A lysine on a helix of the target, the large ribosomal subunit protein uL14c, stood out in the starting complex: the light chain of an antibody Fv met it with a salt bridge, hydrogen bonds and nonpolar packing all at once. Every statement here about binding rests on a prediction, with structures and outcomes alike computed rather than measured.

Target sequence: MIQPQTHLNVADNSGARELMCIRIIGASNRRYANIGDIVVAVIKEAIPNNNMTLERSEVIRAVIVRTRKELKRDNGMIIQYDDNAAVIIDQKRNPIGTRIFGAIAEELRDLNFTKIVSLAPDVL

Starting Fv: VH: QVQLVQSGAEVKKPGASVKVSCKAFGYTSTKYNMHWVRQAPGQGLEWVGWIDFKSGGTNYAQKFQGRVTMTRDTSISTAYMELSRLRSDDTAVYYCARIGKGKNGLTIWGQGTMVTVSS VL: DIQMTQSPSSVSASVGDRVTIACRASESIKVGLNWYQQRPGKAPQLLIYALDTLESGVPSRFSGSGSGTDFTLTINSLQPEDFATYYCQQYFSSQNTFGGGTKLEIK

The two are predicted to dock like this:
Amino acid sequence: MIQPQTHLNVADNSGARELMCIRIIGASNRRYANIGDIVVAVIKEAIPNNNMTLERSEVIRAVIVRTRKELKRDNGMIIQYDDNAAVIIDQKRNPIGTRIFGAIAEELRDLNFTKIVSLAPDVL
Amino acid sequence: QVQLVQSGAEVKKPGASVKVSCKAFGYTSTKYNMHWVRQAPGQGLEWVGWIDFKSGGTNYAQKFQGRVTMTRDTSISTAYMELSRLRSDDTAVYYCARIGKGKNGLTIWGQGTMVTVSS
Amino acid sequence: DIQMTQSPSSVSASVGDRVTIACRASESIKVGLNWYQQRPGKAPQLLIYALDTLESGVPSRFSGSGSGTDFTLTINSLQPEDFATYYCQQYFSSQNTFGGGTKLEIK
């Protein structure tokens, strides 16, 4: 379950490596974030990268692209990812990075994260 | 508030070097890379490279490898671009620029520095 | 390096016209494309980033579209202030590149 203080891996090449969730955007009564939810998070670990330097303690927005929680789909398939991961986005839901690492959930396509889906090597 | 202020125009002879400065105001300079973009008179934009203000690491356009050196002084929030072995086709306005907060587009531009290379 | 080719190099149009400007990448840049407007004697200004997202303060008559290698900037109803030079720029590679520019002139 992803909730405030949950640590997230970063699944992009933005320069951030690890985040800690602060709150979930858009659902004042929800306690947990799922695939496709946008969270406000603080950067806990970063490396130099790219055009932008993201730093530890910087507060950013990210979309959840993988969860350890089992997902049951309408066709009866059960999907479970090895980690909790997010992709860093701007306020317009654009990815900041240019590459995504690892698989991301197919549900992101239906949630209109098409730019993120286009950058992913695998969509499951 | 957020602005980039560049050094003044320069006139140089072929074979010389030029060093253009760009001072950052109104933000923490180590949070952003500094880009350099040039434009010859009547011509298009040409990316020269960037410097990571925090680490000092650089990435140069292949065309300028071996002739350009980018440095910075974090204590005065100033980036520098030095171009050596100048040729007449290096005559251009040289801009420093920074991306906008949380996006991949260059929104903050210096006023430009005209560098004229003539014999 | 990823080469960016703009066409046309110039276009003449009247106030109220719809104009399209093309930008082609030598290899896929996915959604990693920006558009800039540059008025004479001024620094460039970001117009559109991440393929189709308007920068703050940019009028809705501007739009970006495309995918992969082929991209279009559209201006739906030209205004007098739109006569300028337009540049695409890819940021997909760490080796950024600009297109050659398209000068939009009043007819």

Residues are numbered sequentially along each chain, and the binder's are marked heavy or light. The lysine, target K115, paired with light D52, hydrogen-bonded to light T53 and the backbone of light A50, and lay against light V31. Light Y91 and F92 rested on target T98. The heavy chain mainly engaged the target loop from N50 to T53, and also reached target I96. This design was the initial baseline, the running best on which each variant was built.

The variant with light V31F, in CDR-L1, was expected to bind about as well as the baseline and was not kept. Valine had touched target K115, while the larger ring also reached P95 and L119. Light T53, however, lost its hydrogen bond to target K115, which may have offset the added packing.

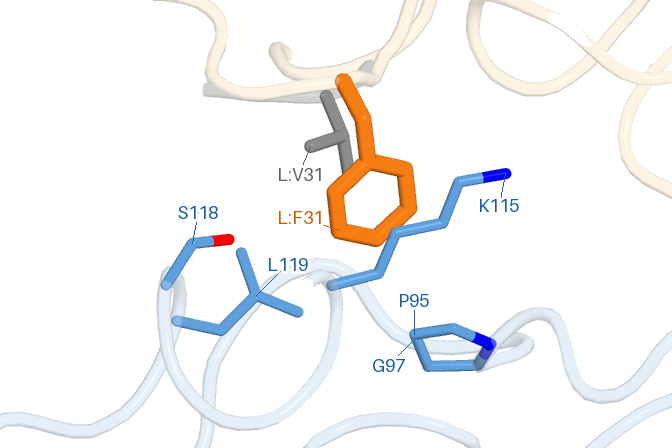
Light V31F beside target P95, K115 and L119, with the old side chain gray, the new one orange and target residues blue. The close-ups each come from a single predicted structure, whose polar contacts are dashed; the discussion ignores those that don't recur across predictions.

Heavy N104F, in CDR-H3, was predicted to make a far weaker binder. The asparagine had hydrogen-bonded to the backbone of target I96, something a phenyl ring cannot do. The variant could not be placed reliably on the target, so that explanation rested on the old contact alone.

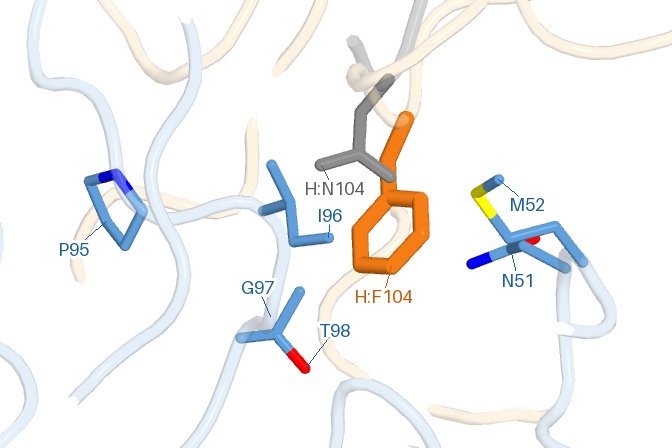
Heavy N104F with target N51, M52 and P95 to T98.

With the neighbouring edit, heavy K103N, a much weaker binder was expected. The lysine had only grazed target M52 and D90, and no dependable arrangement emerged for the variant. Positive charge near the acidic D90 may have mattered, but such faint contacts did not explain so large a loss.

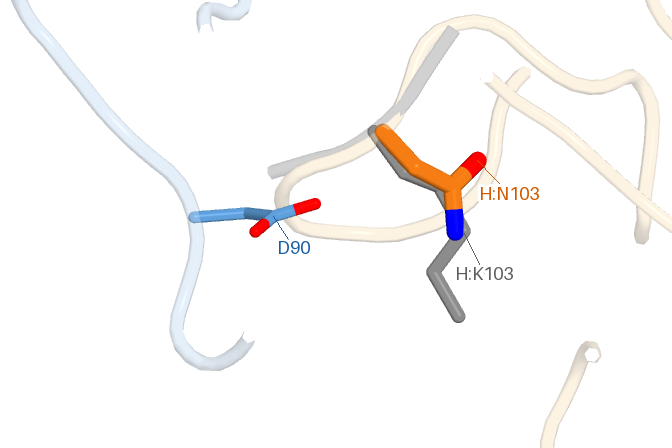
Heavy K103N near target D90.

Heavy K31T, in CDR-H1, lowered the predicted affinity. A backbone-to-backbone hydrogen bond with target T53 gave way to threonine packing against target E55, and heavy N33 gained a bond to the backbone of target N49. Since the lost bond involved no side chain, the branched threonine may have acted by shifting the loop.

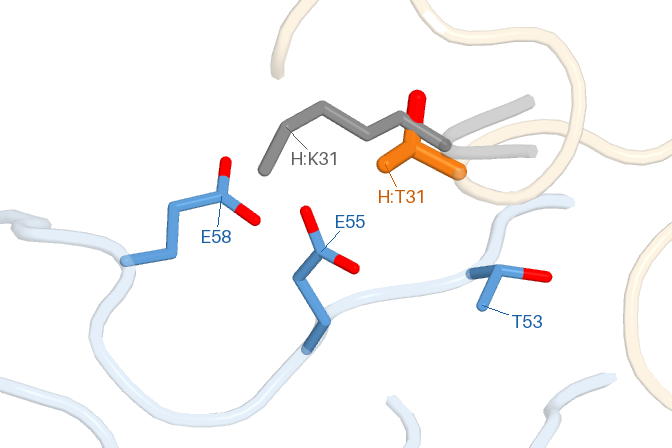
Heavy K31T among target T53, E55 and E58.

The variant carrying heavy G102L, in CDR-H3, was expected to be a far stronger binder and became the baseline. Glycine had scarcely reached target M52, D90 and I96, whereas leucine settled against I60 and I96. Heavy N33 also gained packing with target M52, and heavy K101 formed a salt bridge with target E58. The leucine probably covered a hydrophobic patch that glycine left open, and may have steadied its neighbours in doing so.

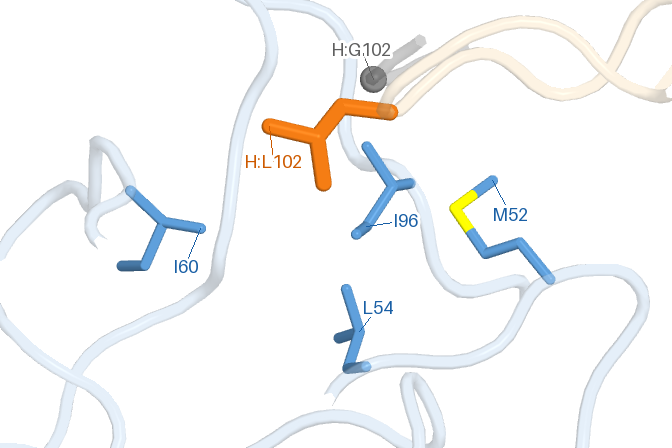
Heavy G102L with target M52, L54, I60 and I96.

Heavy I99A, in the same loop, left predicted binding essentially unchanged and was not adopted. Isoleucine had leaned on target N51 and M52, while alanine made no consistent contact. That packing apparently contributed little, a reminder that a residue can touch its target without being needed there.

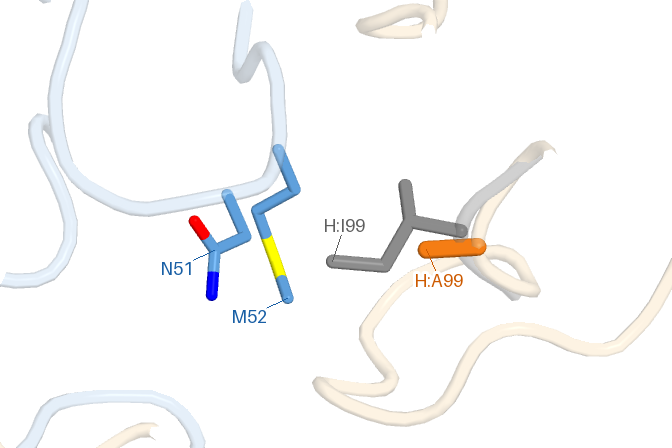
Heavy I99A beside target N51 and M52.

With heavy L102I, the design was expected to be neither a stronger nor a weaker binder, and leucine stayed. Isoleucine preserved the packing against target I60 and I96 and added contact with D90. The patch seemed to ask for aliphatic bulk while tolerating either pattern of branching.

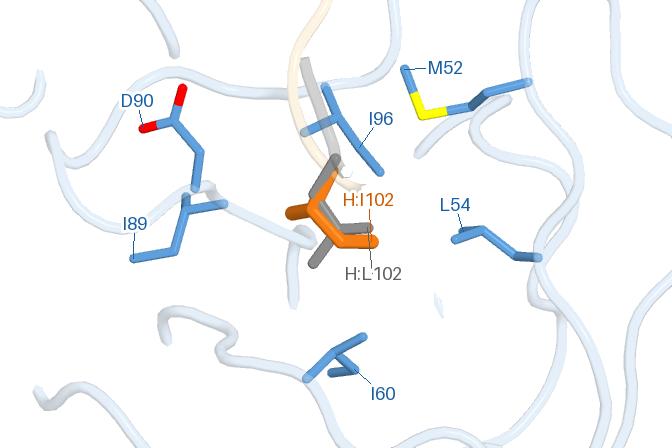
Heavy L102I among target I60, D90 and I96.

Heavy N104T gave a variant expected to be a weaker binder. In this baseline the asparagine lay against target M52 as well as bonding to the I96 backbone, but threonine only brushed P95 and I96. Heavy N33 lost contacts with target N51, M52 and T53, although heavy K31 gained bonds to target T53 and E58, and heavy L102 reached target M52. The threonine hydroxyl probably sat too close to its own backbone to replace the amide.

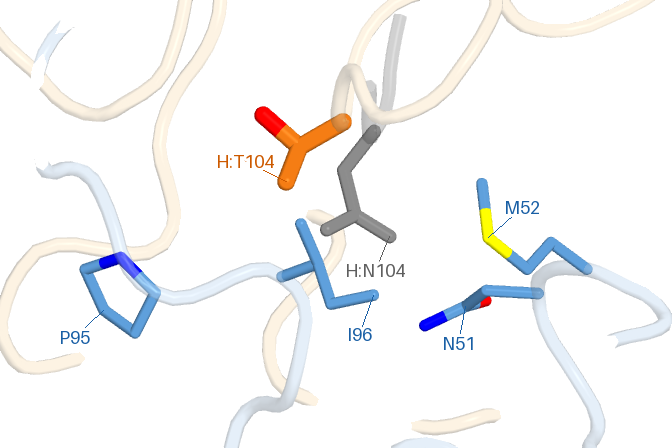
Heavy N104T with target N51, M52, P95 and I96.

For heavy N104S, the prediction was again weaker binding. Serine kept only a marginal contact with target I96, giving up both the hydrogen bond and the packing on M52. Heavy N33 and H35 also lost contacts with target N51. A polar group without sufficient reach was apparently not enough.

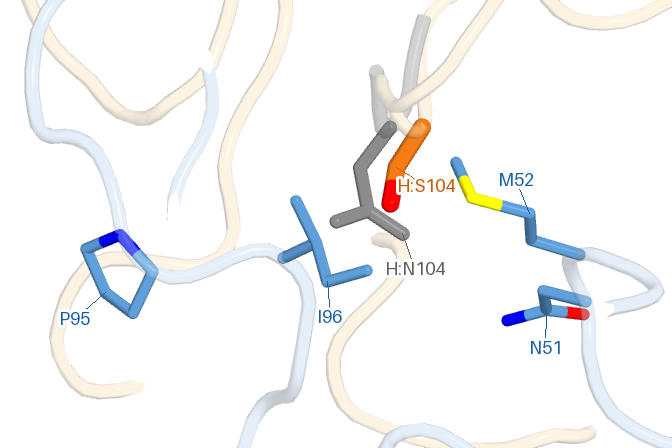
Heavy N104S beside target N51, M52, P95 and I96.

Light Y91R, in CDR-L3, was expected to produce a far weaker binder. The tyrosine had rested against target T98, and the arginine variant yielded no trustworthy model of the complex. A flexible, charged chain was plausibly a poor substitute for a flat packing surface.

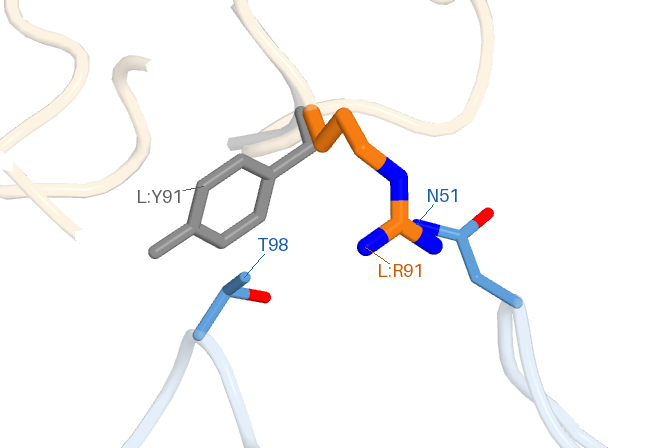
Light Y91R, laid onto the earlier design's pose, with target N51 and T98.

The framework edit light Y49Q sharply reduced predicted binding. Tyrosine had only skirted target D90, K92 and N94, while glutamine made a hydrogen bond to D90. Across the interface, heavy K31 gained a salt bridge with target E58, but heavy N33 lost contacts with target N51, M52 and T53. The local contacts did not explain the loss, though the ring may have helped to position the binding loops.

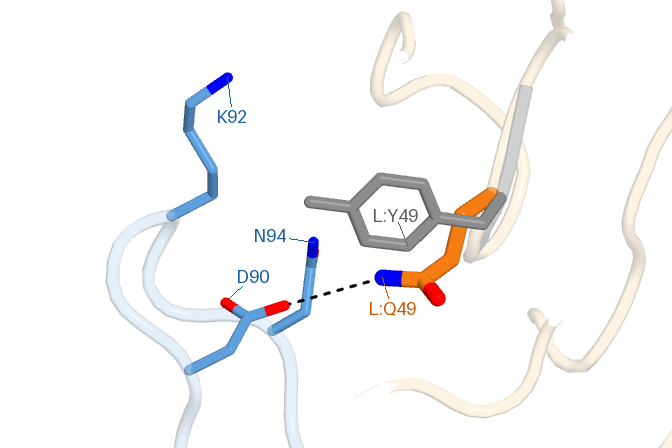
Light Y49Q near target D90, K92 and N94.

Light G32S, in CDR-L1, was expected to make a stronger binder, and it joined heavy G102L in the baseline. Glycine had made no steady contact, and serine only lightly touched target T98 and L119. The adjacent light V31 gained packing against target L119, while heavy N33 lost its packing against target N51. The benefit may have been indirect, with the less flexible serine holding its loop against the target helix.

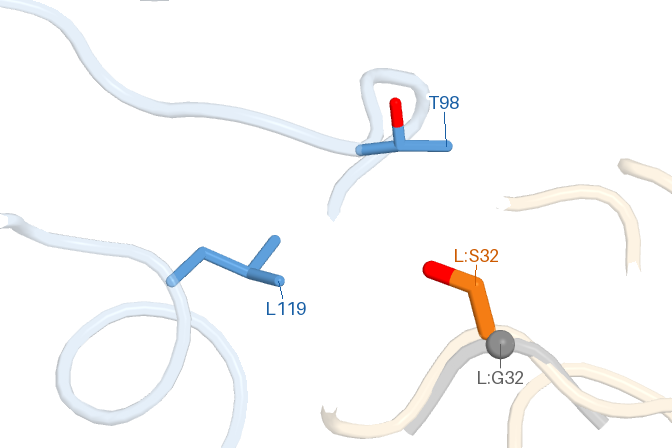
Light G32S with target T98 and L119.

Heavy N104F, tried again on this baseline, was predicted to give a weaker binder. This time the ring could be located, lying against target N51 and M52 without the asparagine's bond to I96. Hydrogen bonds from heavy K101 to target T53 and from light F92 to target T98 also disappeared. Aromatic packing apparently did not repay these losses.

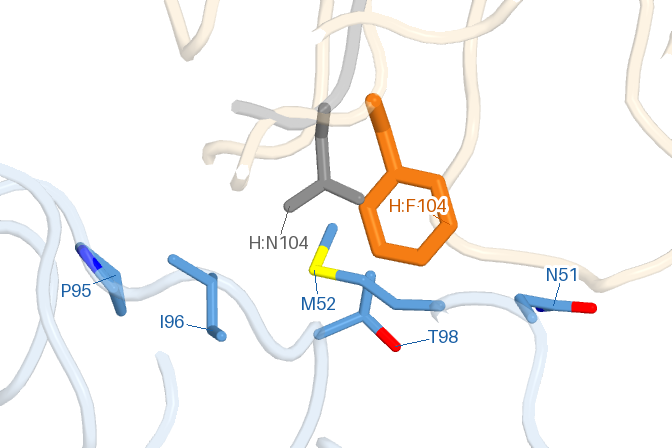
Heavy N104F among target N51, M52, I96 and T98.

The light V31I variant was expected to match the baseline, which stayed as it was. Isoleucine touched target K115 and L119 just as valine had, so its extra carbon found no new partner. Hydrogen bonds from heavy W50 to target N51 and from heavy K101 to target T53 were lost without evident cost.

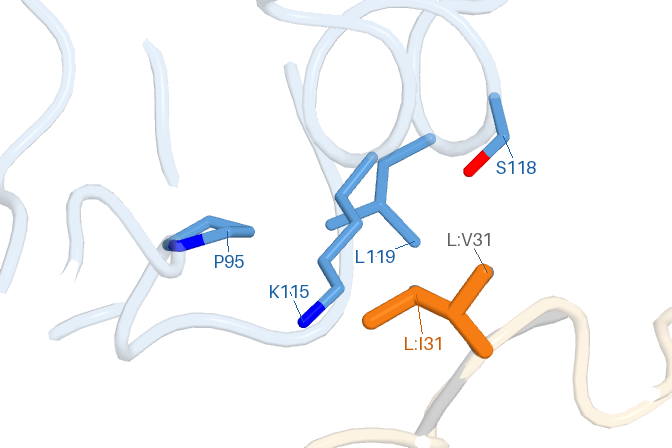
Light V31I beside target P95, K115, S118 and L119.

A weaker binder was expected from heavy N104Y. Like phenylalanine, tyrosine lay against target N51 and M52, and its hydroxyl did not recover the bond to the I96 backbone. Heavy W50 also lost its hydrogen bond to target N51. A polar group at the far end of a ring was probably in the wrong place.

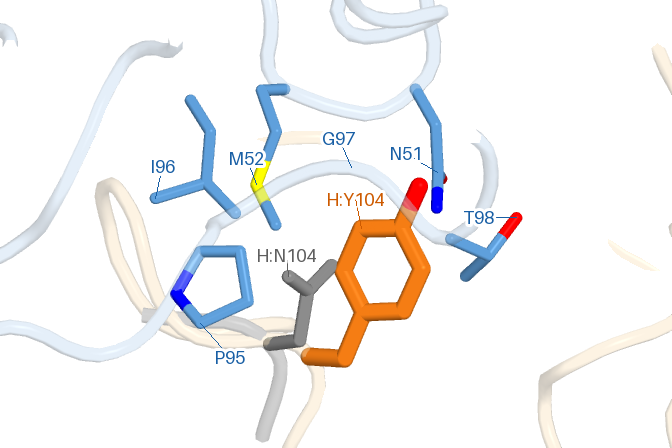
Heavy N104Y with target N51, M52 and P95 to T98.

Heavy N104D made the design a far weaker binder in the prediction. No reliable pose was found, so the new contacts were unknown. Aspartate has nearly the shape of asparagine, but it is charged and cannot donate a hydrogen bond. This suggested that the amide had served as a donor to the backbone of target I96.

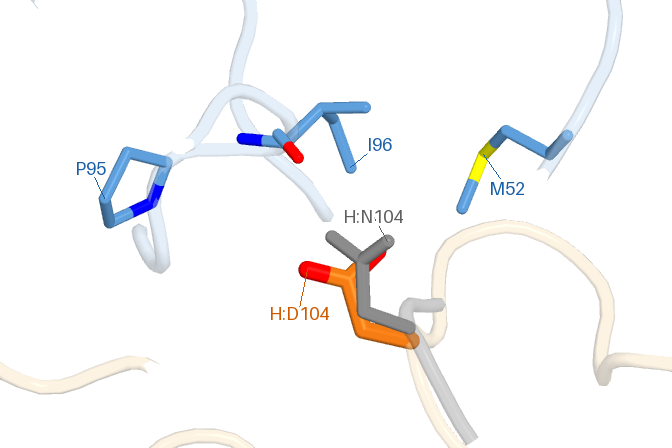
Heavy N104D, laid onto the earlier design's pose, with target M52, P95 and I96.

The reversion heavy L102G was expected to be a weaker binder, so leucine remained. Packing against target I60 and I96 dwindled to glancing contact with D90 and I96. Heavy K101 lost its salt bridge to target E58, and both it and heavy N33 lost hydrogen bonds to target T53. The salt bridge had thus come and gone with the leucine, supporting the idea that filling the patch also organised the loop.

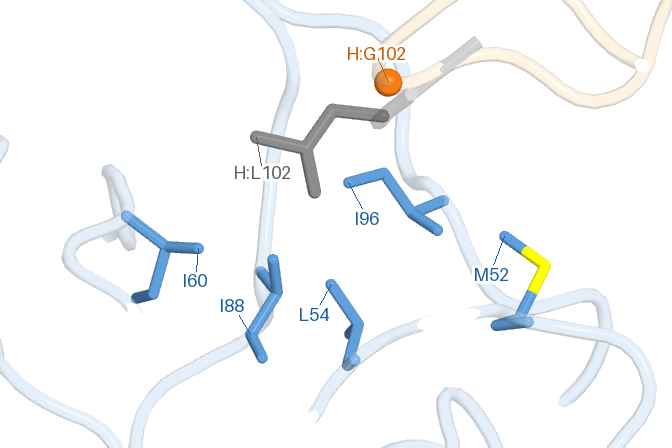
Heavy L102G among target M52, L54, I60 and I96.

The best design overall carried heavy G102L and light G32S. Its interface was modelled with confidence, and it was expected to be a far stronger binder than the starting Fv.

Final Fv: VH: QVQLVQSGAEVKKPGASVKVSCKAFGYTSTKYNMHWVRQAPGQGLEWVGWIDFKSGGTNYAQKFQGRVTMTRDTSISTAYMELSRLRSDDTAVYYCARIGKLKNGLTIWGQGTMVTVSS VL: DIQMTQSPSSVSASVGDRVTIACRASESIKVSLNWYQQRPGKAPQLLIYALDTLESGVPSRFSGSGSGTDFTLTINSLQPEDFATYYCQQYFSSQNTFGGGTKLEIK

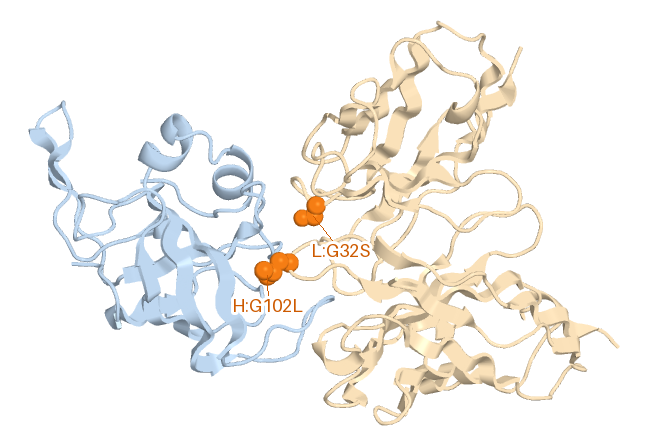
The whole final complex, with the target pale blue, the binder pale orange and the side chains from heavy G102L and light G32S as orange spheres.

Against this target, the predictions favored leucine or isoleucine at heavy 102 to cover target I60 and I96, and asparagine at heavy 104 to bond to the I96 backbone. Around this centre, heavy N33, W50 and D52 hydrogen-bonded to the target loop from N50 to T53, while heavy K54 and K101 paired with target E55 and E58, respectively. On the light side, the favored design had serine at 32, tyrosine at 91 against target T98, and D52 and T53 holding target K115. Extra bulk at light 31 brought no gain, and heavy 99 tolerated alanine. The predictions argued against short polar, aromatic or acidic replacements at heavy 104, glycine at heavy 102, threonine at heavy 31 and arginine at light 91. They also favored keeping heavy K103 and light Y49, whose replacement was very costly even though they hardly touched the target.